# Reshaping a nanobody against a Bartonella MmcQ/YjbR protein

The starting design is a nanobody that sits across loops and strands of an MmcQ/YjbR family DNA-binding protein from an unclassified Bartonella. All structures and effects here come from a predictive model and may differ from real binding.

Target: MSLYDVKDFDEFVTSLKSVTLHDQWHARVAKIGGKFFAALGVKGGLWVDCLVFKVAPSSYLMMLEQDGIKRAPYTSSTWPAVHKNSELTDDELKIYIARPYDIVVKSLTRKKRQECGVE

Starting nanobody: EVQLVESGGGLVQPGGSLRLSCAASGVTSSNYVMGWFRQAPGKGREFVATHESKKNRGRTNYADSVKGRFTISRDNAGNSVYLQMNSLRAEDTAVYYCLFLYYDFDGGILYPEYWGQGTQVTVSS

Numbering runs sequentially along each chain, not by an antibody scheme. The nanobody's CDR3 lies against target Trp25, Phe36 and Tyr74, its CDR2 meets target Arg71, and its framework touches target His26 and Leu46. Each mutant is built on and compared with the template, the best design so far.

## N31E, E52Q, L101F and Y103F

What follows from altering all three CDRs? Asn31 has no steady contact, Glu52 forms a salt bridge with target Arg71, and Leu101 and Tyr103 pack on target Trp25 and Tyr74.

Predicted affinity decreases sharply, and the mutant has no reliable pose. Removing Glu52's charge may contribute.

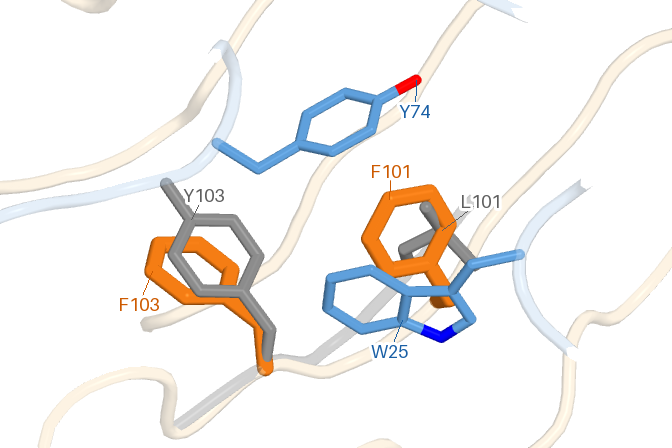
Y103F and L101F beside target Trp25 and Tyr74, with old side chains gray, new ones orange and target residues blue. Only one of the repeated predictions is pictured each time, with dashes for its possible hydrogen bonds; the text counts only contacts that most of the models share.

## G107Y, G108T, L110I and Y111W

How does CDR3 respond to these shapes? Gly107 grazes target Lys35, and Gly108 hydrogen-bonds to target Phe36, backbone to backbone. Leu110 packs on target Gln24, Trp25, Val29 and Phe36, while Tyr111's backbone bonds to target Trp25.

The set is predicted to impair binding severely. No convincing pose emerges, perhaps because branching at 108 and 110 disturbs the close backbone fit.

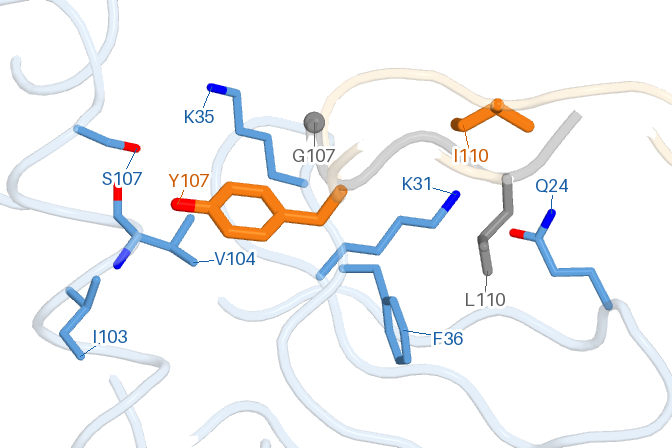
G107Y and L110I near target Gln24, Lys35 and Phe36, overlaid on the template's pose.

## N56T and G107S

What do small polar substitutions at the edge do? Asn56 only brushes target Tyr74, as Gly107 does target Lys35.

Predicted affinity increases, and this mutant becomes the template. Thr56 lightly touches target Arg71 and Thr75, and Ser107 still grazes target Lys35. Such faint contacts do not explain the gain.

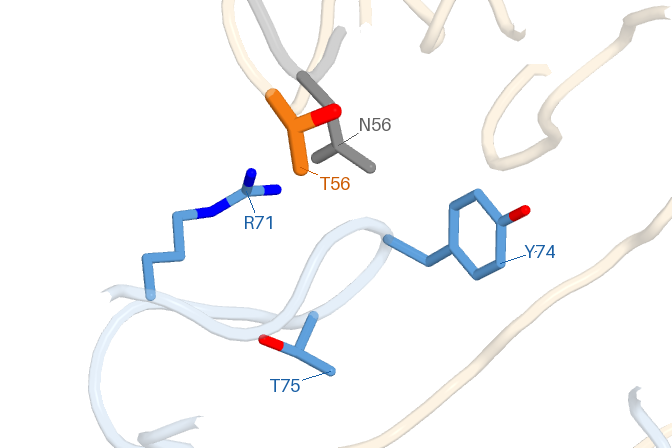
N56T with target Arg71, Tyr74 and Thr75.

## R59P, D106E, S107N and E113S

What happens when charges are moved or removed? Arg59 rests on target Arg71 despite their like charge. Asp106 and Ser107 skim target Ser76 and Lys35, respectively, and Glu113 packs on target Trp25 and bonds to its backbone.

Predicted affinity is far lower, with no dependable pose. Proline may distort CDR2, and serine may be too short to cover target Trp25.

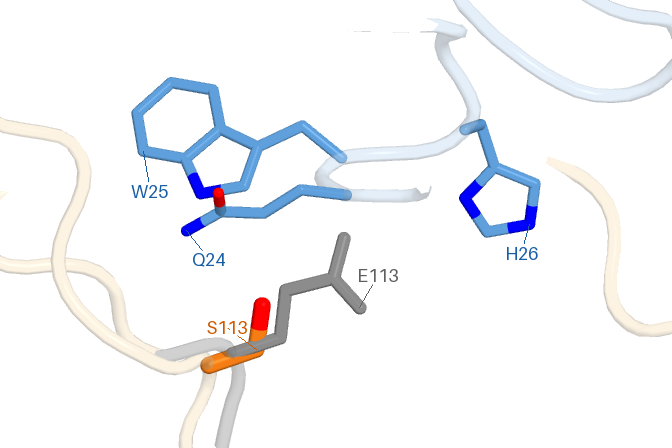
E113S with target Gln24, Trp25 and His26.

## L101H and F105I

How do different side chains fare among the target's aromatic rings? Leu101 touches target Trp25 and Tyr74. Phe105 occupies a largely hydrophobic site formed by target Trp25, Phe36, Trp47, Thr75 and Trp79.

This pair is predicted to weaken binding greatly. The model cannot place the mutant with confidence, so no new contacts explain the loss.

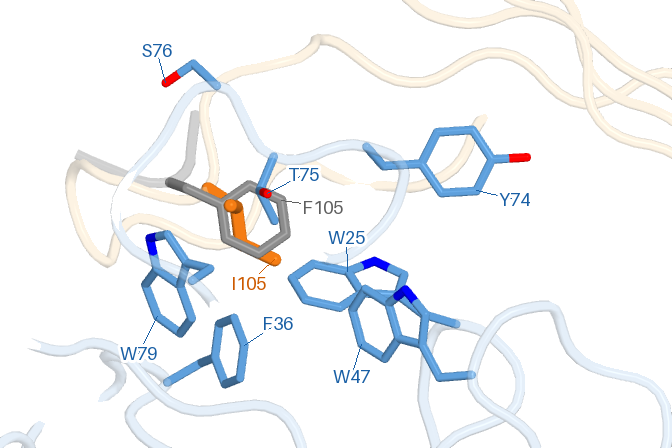
F105I among target Trp25, Phe36, Trp47 and Trp79.

## L101F, F105H, Y111L and E113S

What if the residues around target Trp25 change together? Leu101, Phe105 and Glu113 all pack on it, and Tyr111 bonds to it through the backbone.

Predicted affinity falls steeply and the pose becomes uncertain. Histidine may be too polar for the site around 105, though the other substitutions could share the blame.

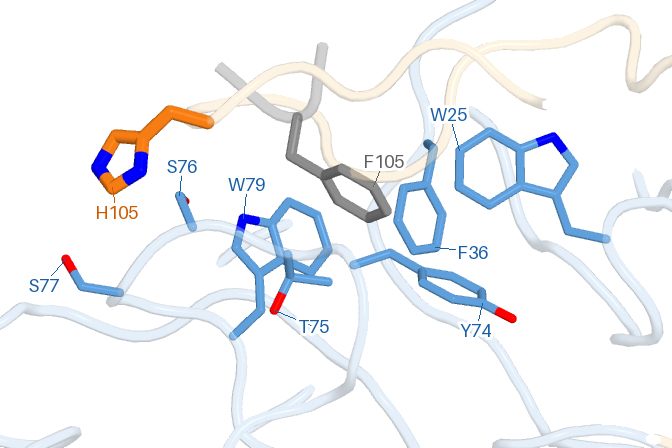
F105H near target Trp25, Phe36 and Trp79, superimposed on the template's pose.

## T56N, G58Y, L101H and Y103D

What comes of changing CDR2 and CDR3 together? Thr56 grazes target Arg71 and Thr75, and Gly58 has no steady partner. Leu101 packs on target Trp25 and Tyr74, and Tyr103 on target Trp25.

The combination is predicted to improve binding and is carried forward. Asn56 now bonds to the backbone of target Tyr74 and packs on target Ser76, plausibly offsetting Glu113's lost hydrogen bond. His101 keeps leucine's partners, Asp103 only brushes target Tyr74, and Tyr58 makes no lasting contact. No substitution can be credited alone.

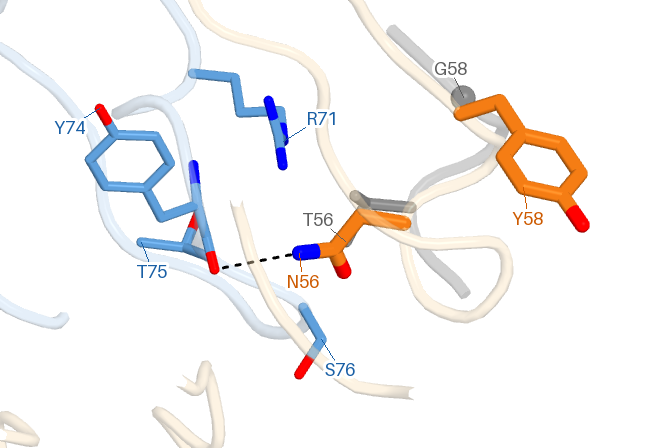
T56N and G58Y with target Arg71, Tyr74, Thr75 and Ser76.

## F105D and G108T

What is the effect of polar side chains beside target Phe36? Phe105 packs on it and the nearby tryptophans, while Gly108 pairs with its backbone.

Predicted affinity is much lower. Asp105 merely grazes target Ser76, and Thr108 loses the backbone bond. A carboxylate probably suits the hydrophobic site poorly, and threonine may crowd the backbone pairing.

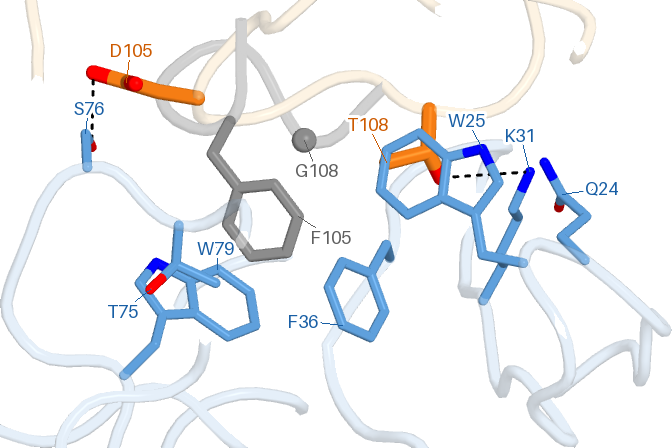
F105D and G108T with target Trp25, Phe36, Ser76 and Trp79.

## E52Q, H101F, D103F and G108N

How do added rings and amides behave? Glu52 pairs with target Arg71 and bonds to the backbone of target Tyr74. His101 packs on target Trp25 and Tyr74, Asp103 skims the latter, and Gly108 bonds to target Phe36.

These are predicted to weaken binding considerably. Asn108 keeps the backbone bond and adds contacts with target Lys35 and Phe36, Phe101 keeps histidine's partners, and Phe103 makes little contact. However, Gln52 loses the salt bridge, and both it and Asn56 lose their bonds to target Tyr74. The loosened CDR2 probably outweighs the additions.

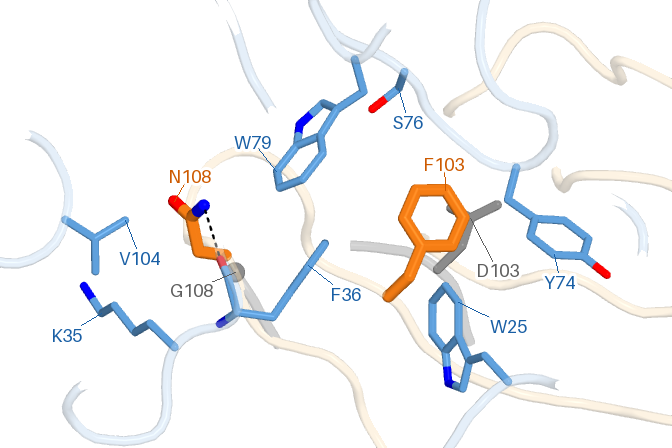
G108N and D103F with target Trp25, Lys35, Phe36 and Tyr74.

## N56G and E113M

What happens when polar groups give way to nonpolar ones? Asn56 bonds to target Tyr74 and touches target Ser76, while Glu113 lies on target Trp25.

Predicted affinity drops heavily, leaving no trustworthy pose. Glycine cannot supply asparagine's side-chain contacts, but methionine may be equally responsible.

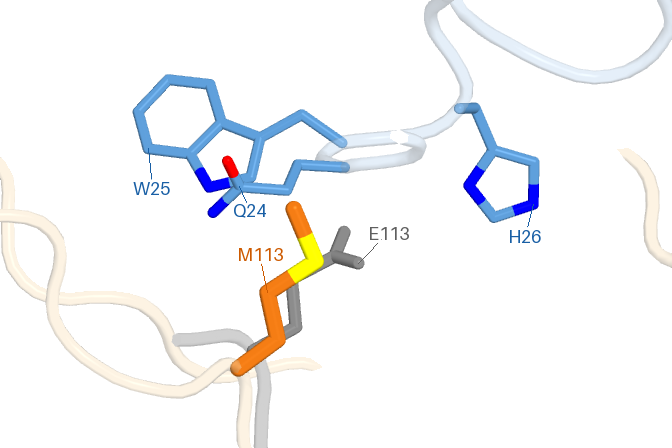
E113M beside target Gln24, Trp25 and His26, placed on the template's pose.

## E52S, Y102A, G108V and L110Y

What does redistributing bulk do? Glu52 holds target Arg71, Tyr102 grazes target Trp25, Gly108 pairs with target Phe36, and Leu110 nestles against target Val29 and Phe36.

The mutant's predicted affinity is far lower, and its placement is unresolved. Serine cannot form the salt bridge, and valine and tyrosine may crowd target Phe36.

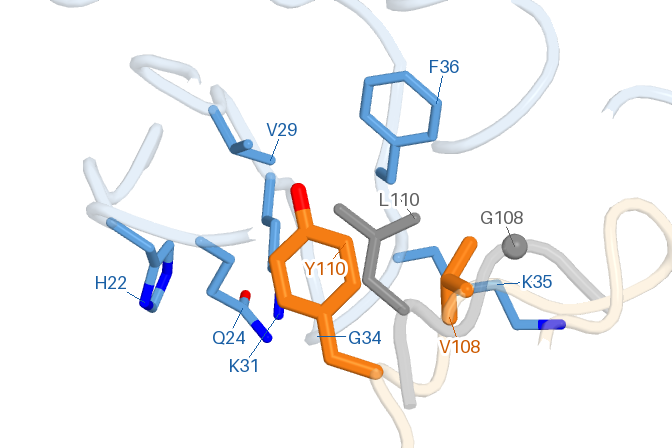
L110Y and G108V near target Gln24, Val29 and Phe36, laid over the template's pose.

## F105I and Y111N

How does CDR3 respond to giving up these rings? Phe105 sits among target Trp25, Phe36, Trp47, Thr75 and Trp79, and Tyr111's backbone bonds to target Trp25.

The pair is predicted to strengthen binding and gives the new template. Ile105 trades target Trp79 for Tyr74, Asn111 keeps the backbone bond, and Asp106 now packs on target Thr75 and bonds to target Ser76. The smaller hydrophobic side chain may let the loop settle closer. Ile105 with His101 fared poorly earlier, so the surrounding sequence seems to matter.

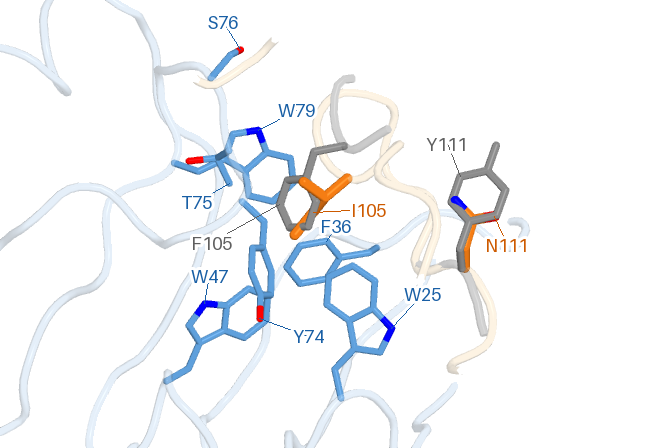
F105I and Y111N with target Trp25, Phe36, Trp47 and Tyr74.

## H101R, I105F, S107G and N111Y

What if earlier residues return alongside an arginine? His101, Ile105 and Asn111 all contact target Trp25, and Ser107 brushes target Lys35.

Predicted affinity decreases markedly. Arg101 keeps histidine's partners, but Phe105 regains target Trp79 while losing Trp47 and Tyr74, and Asp106 slips off target Thr75. This fits a less snug loop, though Arg101 and Gly107 may also contribute.

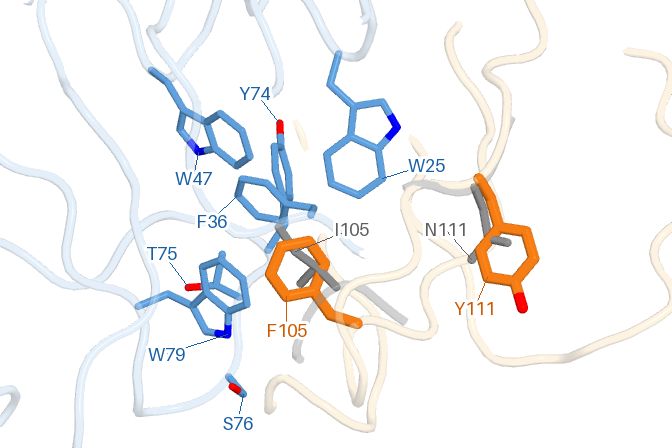
I105F and N111Y with target Trp25, Trp47, Tyr74 and Trp79.

## R59Q and I105E

What follows from removing a positive charge and adding a negative one? Arg59 lies against target Arg71, and Ile105 fills the target's aromatic site.

The pair is predicted to impair binding badly, and no firm pose results. Any relief of repulsion at 59 is probably outweighed by placing a carboxylate among hydrophobic rings.

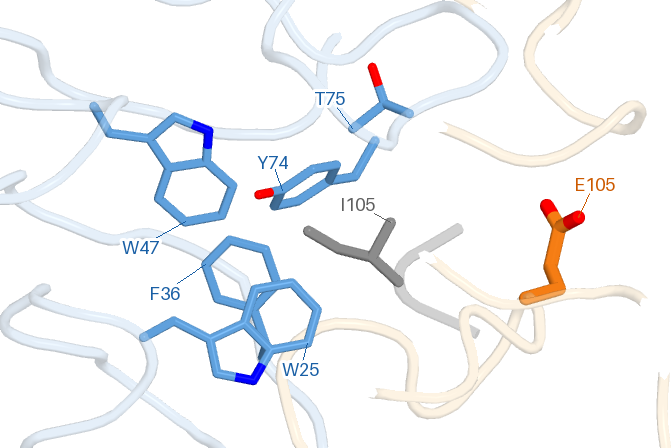
I105E among target Trp25, Phe36, Trp47 and Tyr74, overlaid on the template's pose.

## E52K, N56D, D106R and G108R

How does rearranging the charges play out? Glu52 pairs with target Arg71, while Asn56, Asp106 and Gly108 hydrogen-bond to target Tyr74, Ser76 and Phe36, respectively.

Predicted affinity is much lower, without a credible pose. Lys52 would likely repel target Arg71, and the arginines may disrupt CDR3's hydrogen bonds.

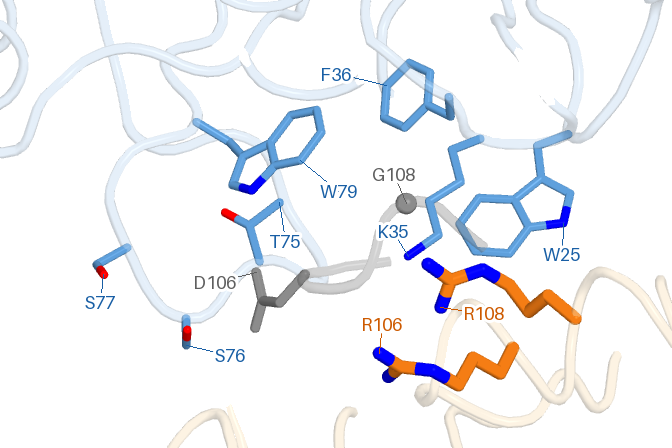
D106R and G108R near target Lys35, Phe36 and Ser76, set on the template's pose.

## What the target wants

The best design is the template formed by F105I and Y111N. It also carries G58Y, L101H, Y103D and G107S, with Asn56 restored. Its modelled interface is confident, and its predicted affinity is far higher than the starting design's.

Final nanobody: EVQLVESGGGLVQPGGSLRLSCAASGVTSSNYVMGWFRQAPGKGREFVATHESKKNRYRTNYADSVKGRFTISRDNAGNSVYLQMNSLRAEDTAVYYCLFHYDDIDSGILNPEYWGQGTQVTVSS

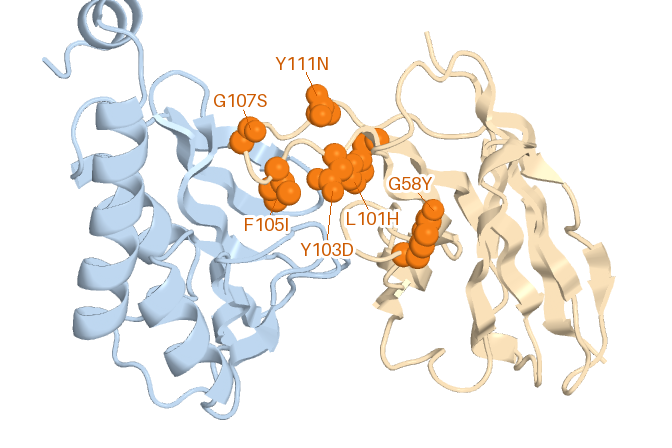
The final complex, with the target pale blue, the nanobody pale orange and side chains that differ from the start as orange spheres.

Because substitutions came in groups, preferences at single positions are inferences. The predictions favor hydrophobic side chains at binder positions 105 and 110, ideally isoleucine and leucine here, against target Trp25 and Phe36. They favor histidine or leucine at 101, touching target Trp25 and Tyr74, and Glu113 on target Trp25. Around this core, they favor Glu52 paired with target Arg71, Asn56 bonded to target Tyr74, Asp106 bonded to target Ser76, and glycine at 108 for backbone pairing with target Phe36. Position 111 bonds through its backbone and needs no ring.

The predictions argue against polar or charged side chains at 105, losing the negative charge at 52, and adding bulk at 108.